# Designing a minibinder for a Nitrospinota peroxiredoxin

The target was a thioredoxin-dependent peroxiredoxin from a Nitrospinota bacterium.

Target sequence: MKTKAKPKAVAKKKAKSKPAPKTKAKPKPKAKTKSRPKGASPGAKAPDFRLRDGNGKMHRLASYQGKKVVLYFYPKDDTPGCTLEADEFNKENKKFEAKGAAVLGVSPDNEVSHKRFSENLDLRYSLLADPDGLVATQFGAYGEKTLYGMKFKSVFRTTFIIDEEGIIEKVFKKIQVEGHAKEVLKAL

Starting binder: SEEERERLRRRWERALAEFERRMERAFAEYERAGRTAEALVELERALQAAADRFLDVNNGVDEEDFLQ

Modelled complex:
């Protein structure tokens, strides 16, 4: 009868985790104090980053002065969706390079995972480790999804085109993975 | 297009049904384990994993995108 309601109530109750709302979640407007940062907008200077790829090489935004950067955030290595996304960017990589752009993928997975994922797909571009989700947060690509009254944090697929001077030219959100790499390529 | 929207809706609905099944399984295991602090950690891990699977397919898509 009320088995569907049990999921959220039970999950929060036993470890002082209340059903759906935690002790303080409802007192304040949730969005004002707990919402993720606004994020980077077109026309703004892209947040700086320093992240290592799967081979341990440090990547900084400043290292890409004079080139465009296609910076895409994805939730997790090795999932079907993220595999398709990476493979499609890889297939178009030479065309990105021909237009003066470097492709970089970012997820919370560590360097070892990225190395393996990159090798399995023979990726010609780098995957960068953001294990705390801090860079994703600065770019506004880290957020919450509510499912059955429960809140889950994740990286949301978000792609940025950053120009040669480090200014964000375009932001893609609510991405359909199929065809996205070509969509980005057309926007360069 | 209408066909593309319907395809996305069906994918979204299947993913949500799978999340629900995994959620129900996770809570049943939590109950079976006696609702200990250790079981709660595992419950939270299982729920996050189910959400991650849903978001792999439907990242950034909300129910509102189909309510037109």
């Amino acid at each position: 009868m009320k088995t569907k309601a049990k999921p959220k109530a039970v999950a929060k109750k036993k470890a002082k985790s209340k059903p759906a709302p935690k002790t303080k979640a409802k007192p304040k407007p949730k969005a004002k104090t707990k919402s993720r940062p606004k994020g980077a907008s077109p026309g703004a200077k892209a947040p700086d980053f320093r992240l290592r790829d799967g081979n341990g090489k440090m990547h900084r935004l400043a290292s890409y002065q004079g080139k465009k950067v296609v910076l895409y955030f994805y939730p997790k290595d090795d999932t079907p969706g993220c595999t398709l996304e990476a493979d499609e960017f890889n297939k178009e990589n030479k065309k990105f390079e021909a237009k003066g752009a470097a492709v970089l993928g970012v997820s919370p997975d560590n360097e070892v995972s990225h190395k393996r994922f990159s090798e399995n797909l023979d990726l010609r571009y780098s995957l960068l480790a953001d294990p705390d989700g801090l860079v994703a947060t600065q770019f506004g690509a880290y957020g919450e999804k509510t499912l059955y009254g429960m809140k889950f944090k994740s990286v949301f697929r978000t792609t940025f085109i950053i120009d040669e001077e480090g200014i964000i030219e375009k932001v893609f959100k609510k991405i359909q993975v199929e065809g996205h790499a070509k969509e980005v390529l057309k926007a360069l | 297009s209408e066909e593309e929207r319907e395809r996305l809706r069906r994918r979204w609905e299947r993913a949500l049904a799978e999340f629900e099944r995994r959620m129900e399984r996770a809570f049943a295991e939590y109950e079976r384990a006696g609702r200990t602090a250790e079981a709660l950690v595992e419950l939270e891990r299982a729920l996050q994993a189910a959400a991650d699977r849903f978001l792999d397919v439907n990242n950034g898509v909300d129910e509102e995108d189909f309510l037109q």

All structures and effects on binding described here came from computational prediction, not from laboratory measurement.

## L47D + N59T

We begin with L47D + N59T, written L47->D + N59->T, which made predicted affinity much lower. Binder L47 had rested against the target's M150 and F152, while binder N59 hydrogen-bonded to the backbone of target V155 and R157. The new design could not be placed reliably. A charge beside hydrophobic side chains was a plausible cause, but neither replacement was tested alone.

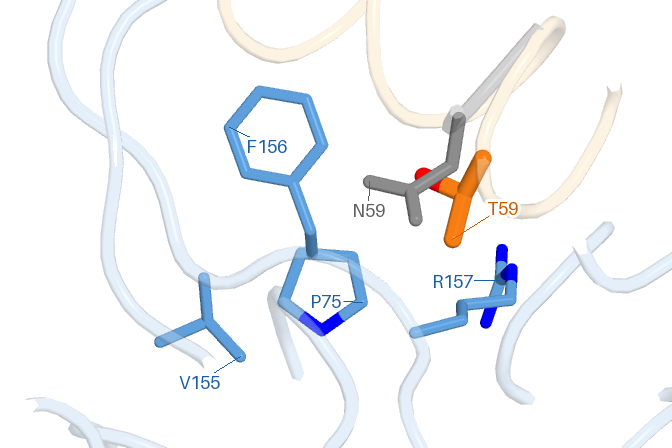
N59->T overlaid on the earlier pose, with the old side chain gray, the new one orange, and target P75, V155, F156 and R157 blue. Dashes in these pictures mark polar contacts in a single prediction; some don't hold up in repeat predictions, and the text doesn't count them.

## N59->S + G60->D

With N59->S + G60->D, predicted affinity was higher, and this design became the incumbent, the best so far. The serine hydrogen-bonded to target R157 and I175. Where glycine had only grazed the target, D60 made a backbone hydrogen bond with I175 and touched Q176. As the pose shifted, binder D52 reached target K76 and S154, although binder D62 lost its salt bridge to target K145. The loop was probably better anchored, but the credit belonged to the pair.

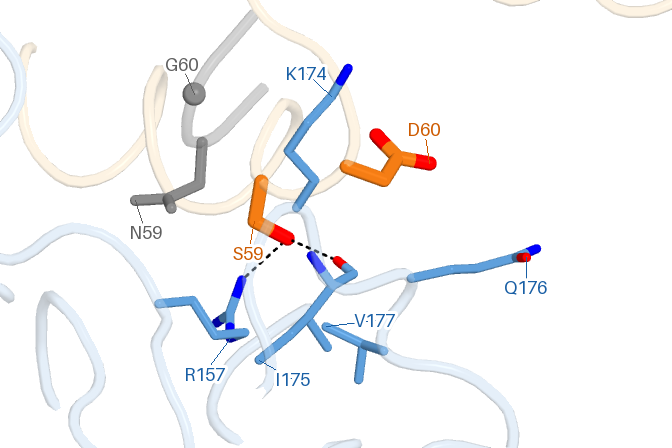
N59->S + G60->D near target R157, I175 and Q176, with the old binder overlaid on the new pose.

## D56->P

D56->P left predicted affinity far lower, with no dependable pose. Binder D56 had formed a salt bridge with target R157 and hydrogen bonds to T79 and the backbone of G81 and C82. Backbone amides at the start of a helix make a natural home for a carboxylate. Proline could offer no such group and may also have distorted the binder's second helix.

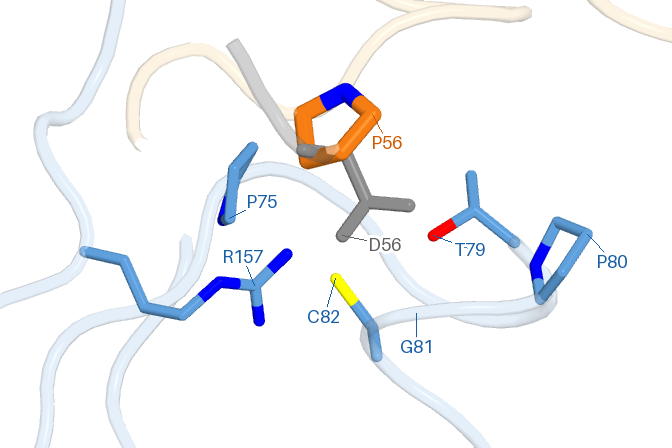
D56->P beside target T79, G81, C82 and R157.

## M23->W + S59->D

Predicted affinity was much lower after M23->W + S59->D. In the binder's first helix, tryptophan kept methionine's contact with target M150 but traded Y148 for P21. In the loop, aspartate stayed beside target R157 but lost serine's bonds to I175. Either loss could have mattered.

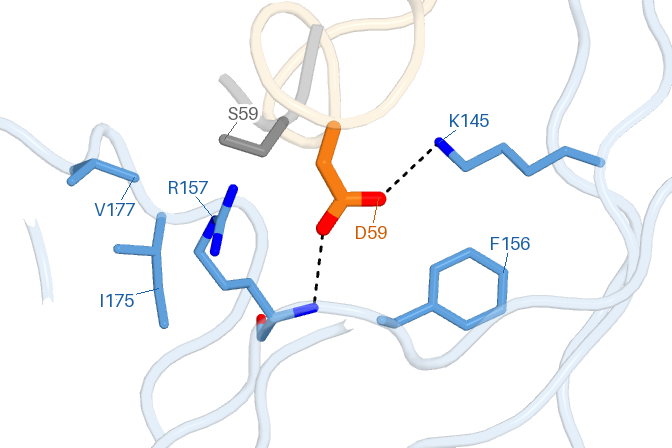
S59->D among target F156, R157 and I175.

## A17->E

A17->E left predicted affinity about the same, so the incumbent stayed. Neither side chain made lasting contact with the target, which probably explained why the added charge mattered little.

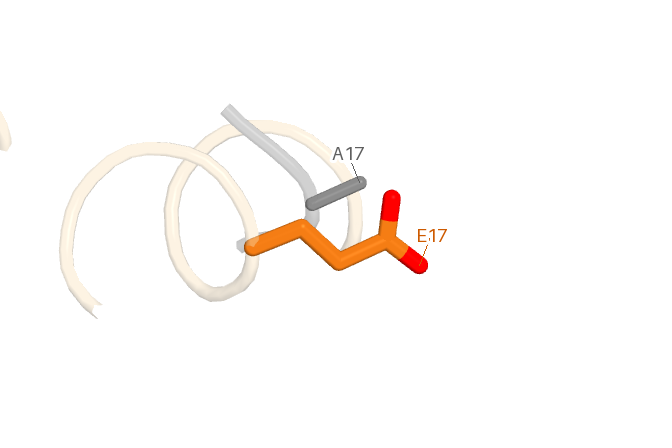
A17->E, with no target residue near enough to draw.

## L16->A + L47->F

For L16->A + L47->F, predicted affinity was far lower. In the incumbent, binder L16 only brushed target P29, L147 and Y148, while L47 lay against K14 and F152. The variant had no trustworthy pose. Phenylalanine might have crowded the interface, or alanine might have removed useful packing; the two effects could not be separated.

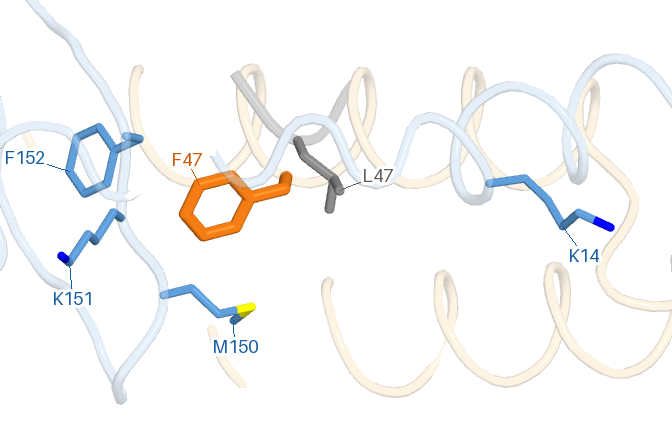
L47->F near target K14, M150 and F152.

## L55->F + S59->G

L55->F + S59->G also gave much lower predicted affinity. Phenylalanine kept leucine's contact with target K145 but exchanged F156 for L147. Glycine, lacking serine's hydroxyl, held on to neither target R157 nor I175. Binder D60 gained a salt bridge to target K145, but binder F19 left target F152, and D52 left K76 and S154. A looser loop and a bulkier helix residue were both possible causes.

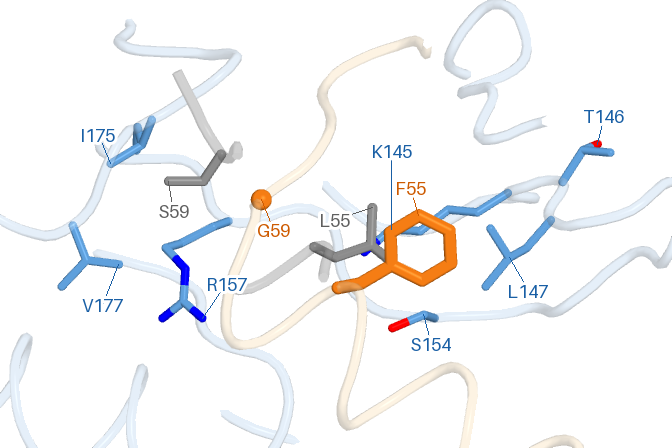
L55->F + S59->G with target K145, L147, R157 and I175.

## E24->L

E24->L brought higher predicted affinity and was carried forward in the new incumbent. The pose shifted, but neither glutamate nor leucine touched the target consistently, so the contacts did not explain the gain.

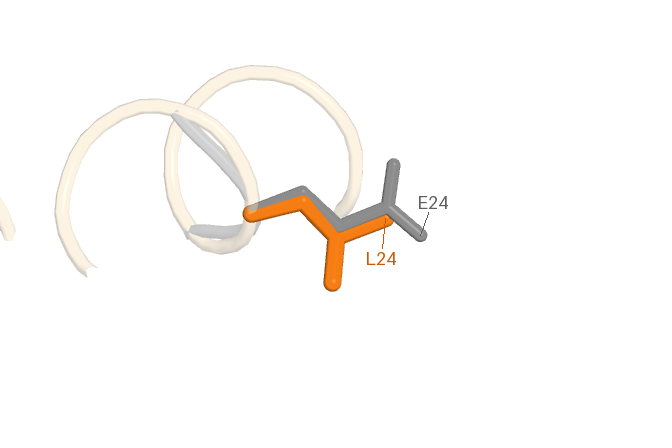
E24->L, with the old binder overlaid on the new pose and no target residue close enough to show.

## R53->Y + L55->I

After R53->Y + L55->I, predicted affinity was essentially unchanged, and the pair was not kept. Tyrosine settled against target P80, which arginine had only skimmed. Isoleucine preserved leucine's contacts with target K145 and F156, suggesting that this spot accepted another aliphatic side chain of the same size.

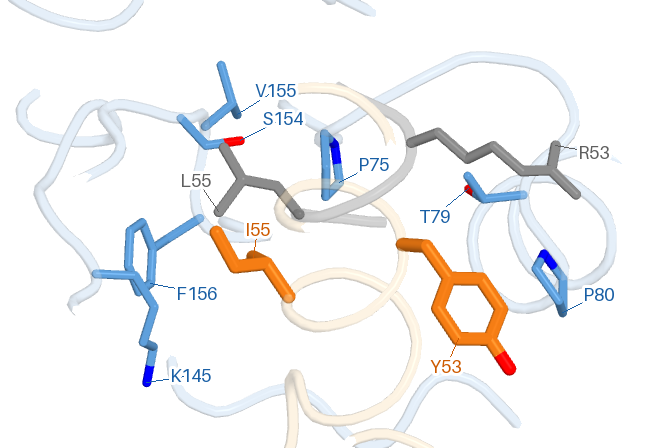
R53->Y + L55->I near target P80, K145 and F156.

## M23->Y + E64->D

Predicted affinity came out far lower with M23->Y + E64->D, and the binder's placement became uncertain. Binder M23 had fitted against target Y148 and M150, whereas E64 had no persistent partner. That made the rigid ring replacing a flexible methionine the likelier cause, though it was not isolated.

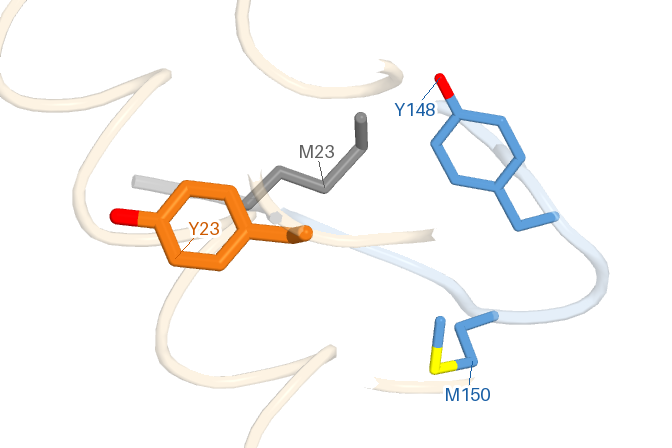
M23->Y beside target Y148 and M150.

## L16->Y + Q68->N

L16->Y + Q68->N resulted in lower predicted affinity. Tyrosine pressed against target P29, L147 and Y148, where leucine had made only light contact, and binder position 68 remained unengaged. Binder W12 and L40 also picked up target P29 and A15. These added contacts did not explain the decline, a reminder that touching more of the target need not improve a design.

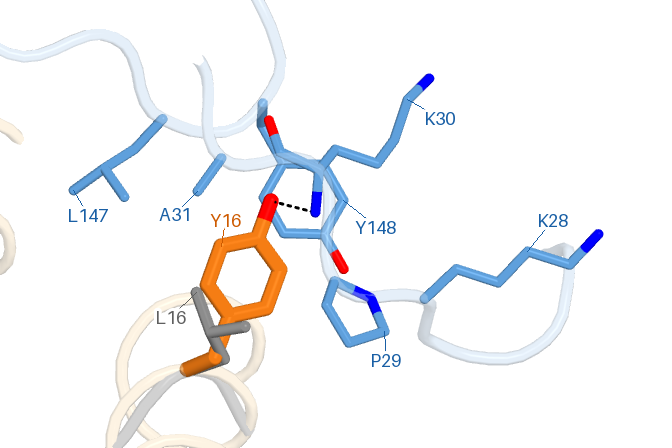
L16->Y near target P29, L147 and Y148, with the old binder overlaid on the new pose.

## D56->V + D62->W

With D56->V + D62->W, predicted affinity was much lower, and the binder adopted a different pose. Valine touched target P75, K76 and T79 but made none of aspartate's hydrogen bonds or its salt bridge. Tryptophan lay against target F156 and K174, where D62 had hardly engaged. As with proline, losing the carboxylate at 56 was the probable problem, although tryptophan may have contributed.

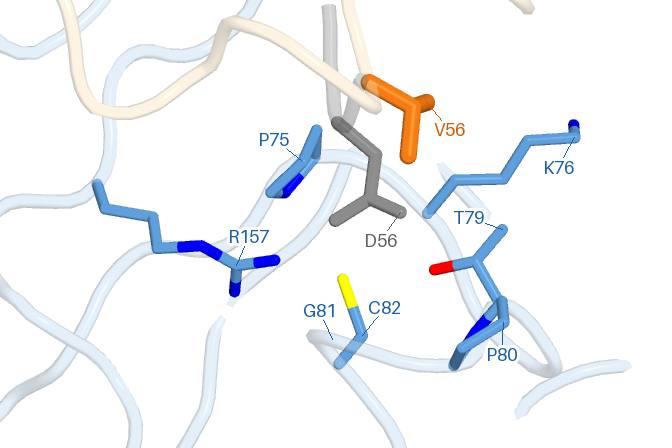
D56->V among target P75, K76, T79 and R157.

## A49->E

A49->E produced little change in predicted affinity and was set aside. Glutamate reached target K76 more fully than alanine had, and binder R53 met target T79. Despite the opposite charges, no salt bridge to K76 appeared, which may be why the closer approach earned nothing.

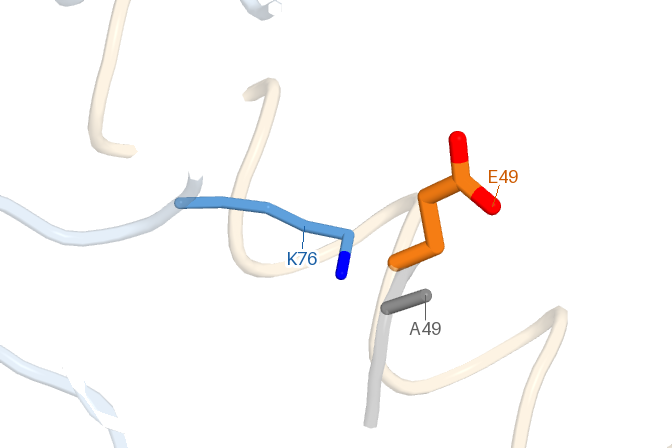
A49->E next to target K76.

## F19->I

Predicted affinity was far lower for F19->I. The binder's phenylalanine had spanned target L147, Y148, M150 and F152; isoleucine reached only Y148. Binder M23 also moved from target Y148 to F152. Being hydrophobic was evidently not enough here, and the patch seemed to need the breadth of the ring.

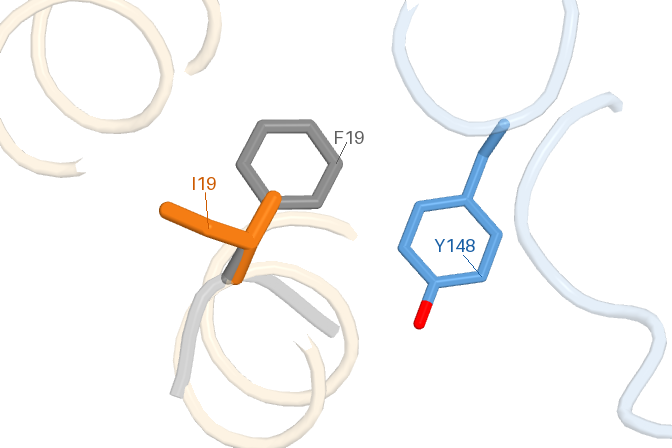
F19->I beside target Y148, with the old binder overlaid on the new pose.

## A49->M + L67->I

A49->M + L67->I led to much lower predicted affinity and no reliable pose. Binder A49 had only grazed target K76, and L67 had no stable contact, so the earlier contacts offered no explanation for so large a loss.

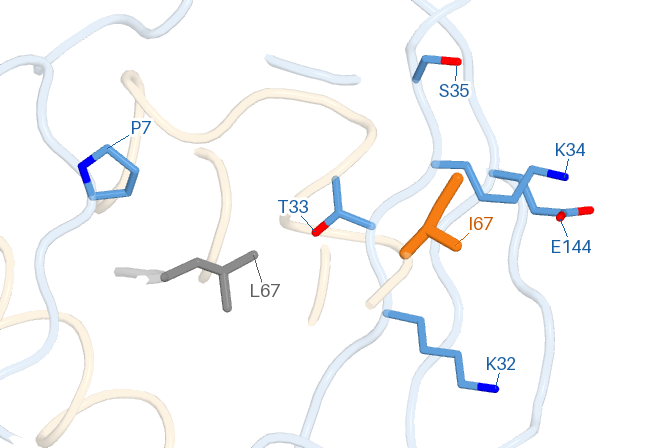
L67->I overlaid on the earlier pose, near target K32, T33, K34 and E144.

## S59->D

On its own, S59->D made predicted affinity far lower. Aspartate touched target F156 and R157 and hydrogen-bonded to the R157 backbone, but serine's bonds to I175 disappeared. Binder L55 lost target F156 and D60 lost Q176, while D62 regained its salt bridge to K145. The nearby arginine formed no salt bridge with D59, suggesting that loop geometry mattered more than charge pairing. This replacement could also have accounted for the earlier loss with M23->W, leaving the tryptophan's own effect unknown.

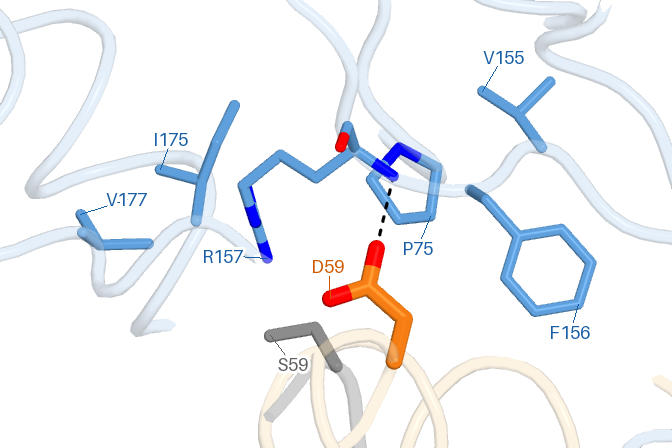
S59->D among target V155, F156, R157 and I175.

## The resulting binder and what the target favored

The best design overall carried E24->L + N59->S + G60->D. Its predicted affinity was much higher than that of the starting binder, and its interface was modelled with confidence.

Final binder: SEEERERLRRRWERALAEFERRMLRAFAEYERAGRTAEALVELERALQAAADRFLDVNSDVDEEDFLQ

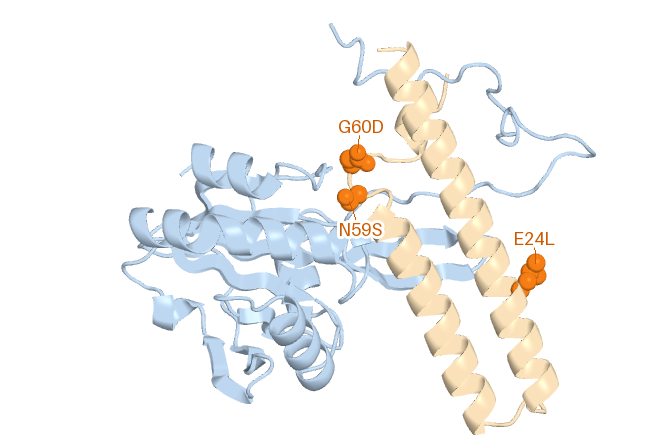
The final complex, with the target pale blue, the binder pale orange and the side chains that differ from the start as orange spheres.

The predictions favored hydrophobic cover for target L147, Y148, M150 and F152, centered on an aromatic F19 in the binder. Binder M23, F27, L47, A51 and F54 surrounded it, though none was tested alone. Leucine or isoleucine at binder position 55 suited target K145 and F156.

On the polar side, they favored aspartate at binder position 56, engaging target T79, G81, C82 and R157. They also favored a small, neutral serine at 59, bonded to target R157 and I175 and introduced together with D60. Leucine at binder position 24 helped for reasons the contacts did not reveal.

The clearest things to avoid were isoleucine at 19, proline at 56 and aspartate at 59. Designs with aromatic rings at 16, 23, 47 or 55, or aspartate at 47, also had lower predicted affinity, but always alongside another replacement. Extra contacts with target K76 or P80 brought no predicted benefit when added through binder positions 49 and 53.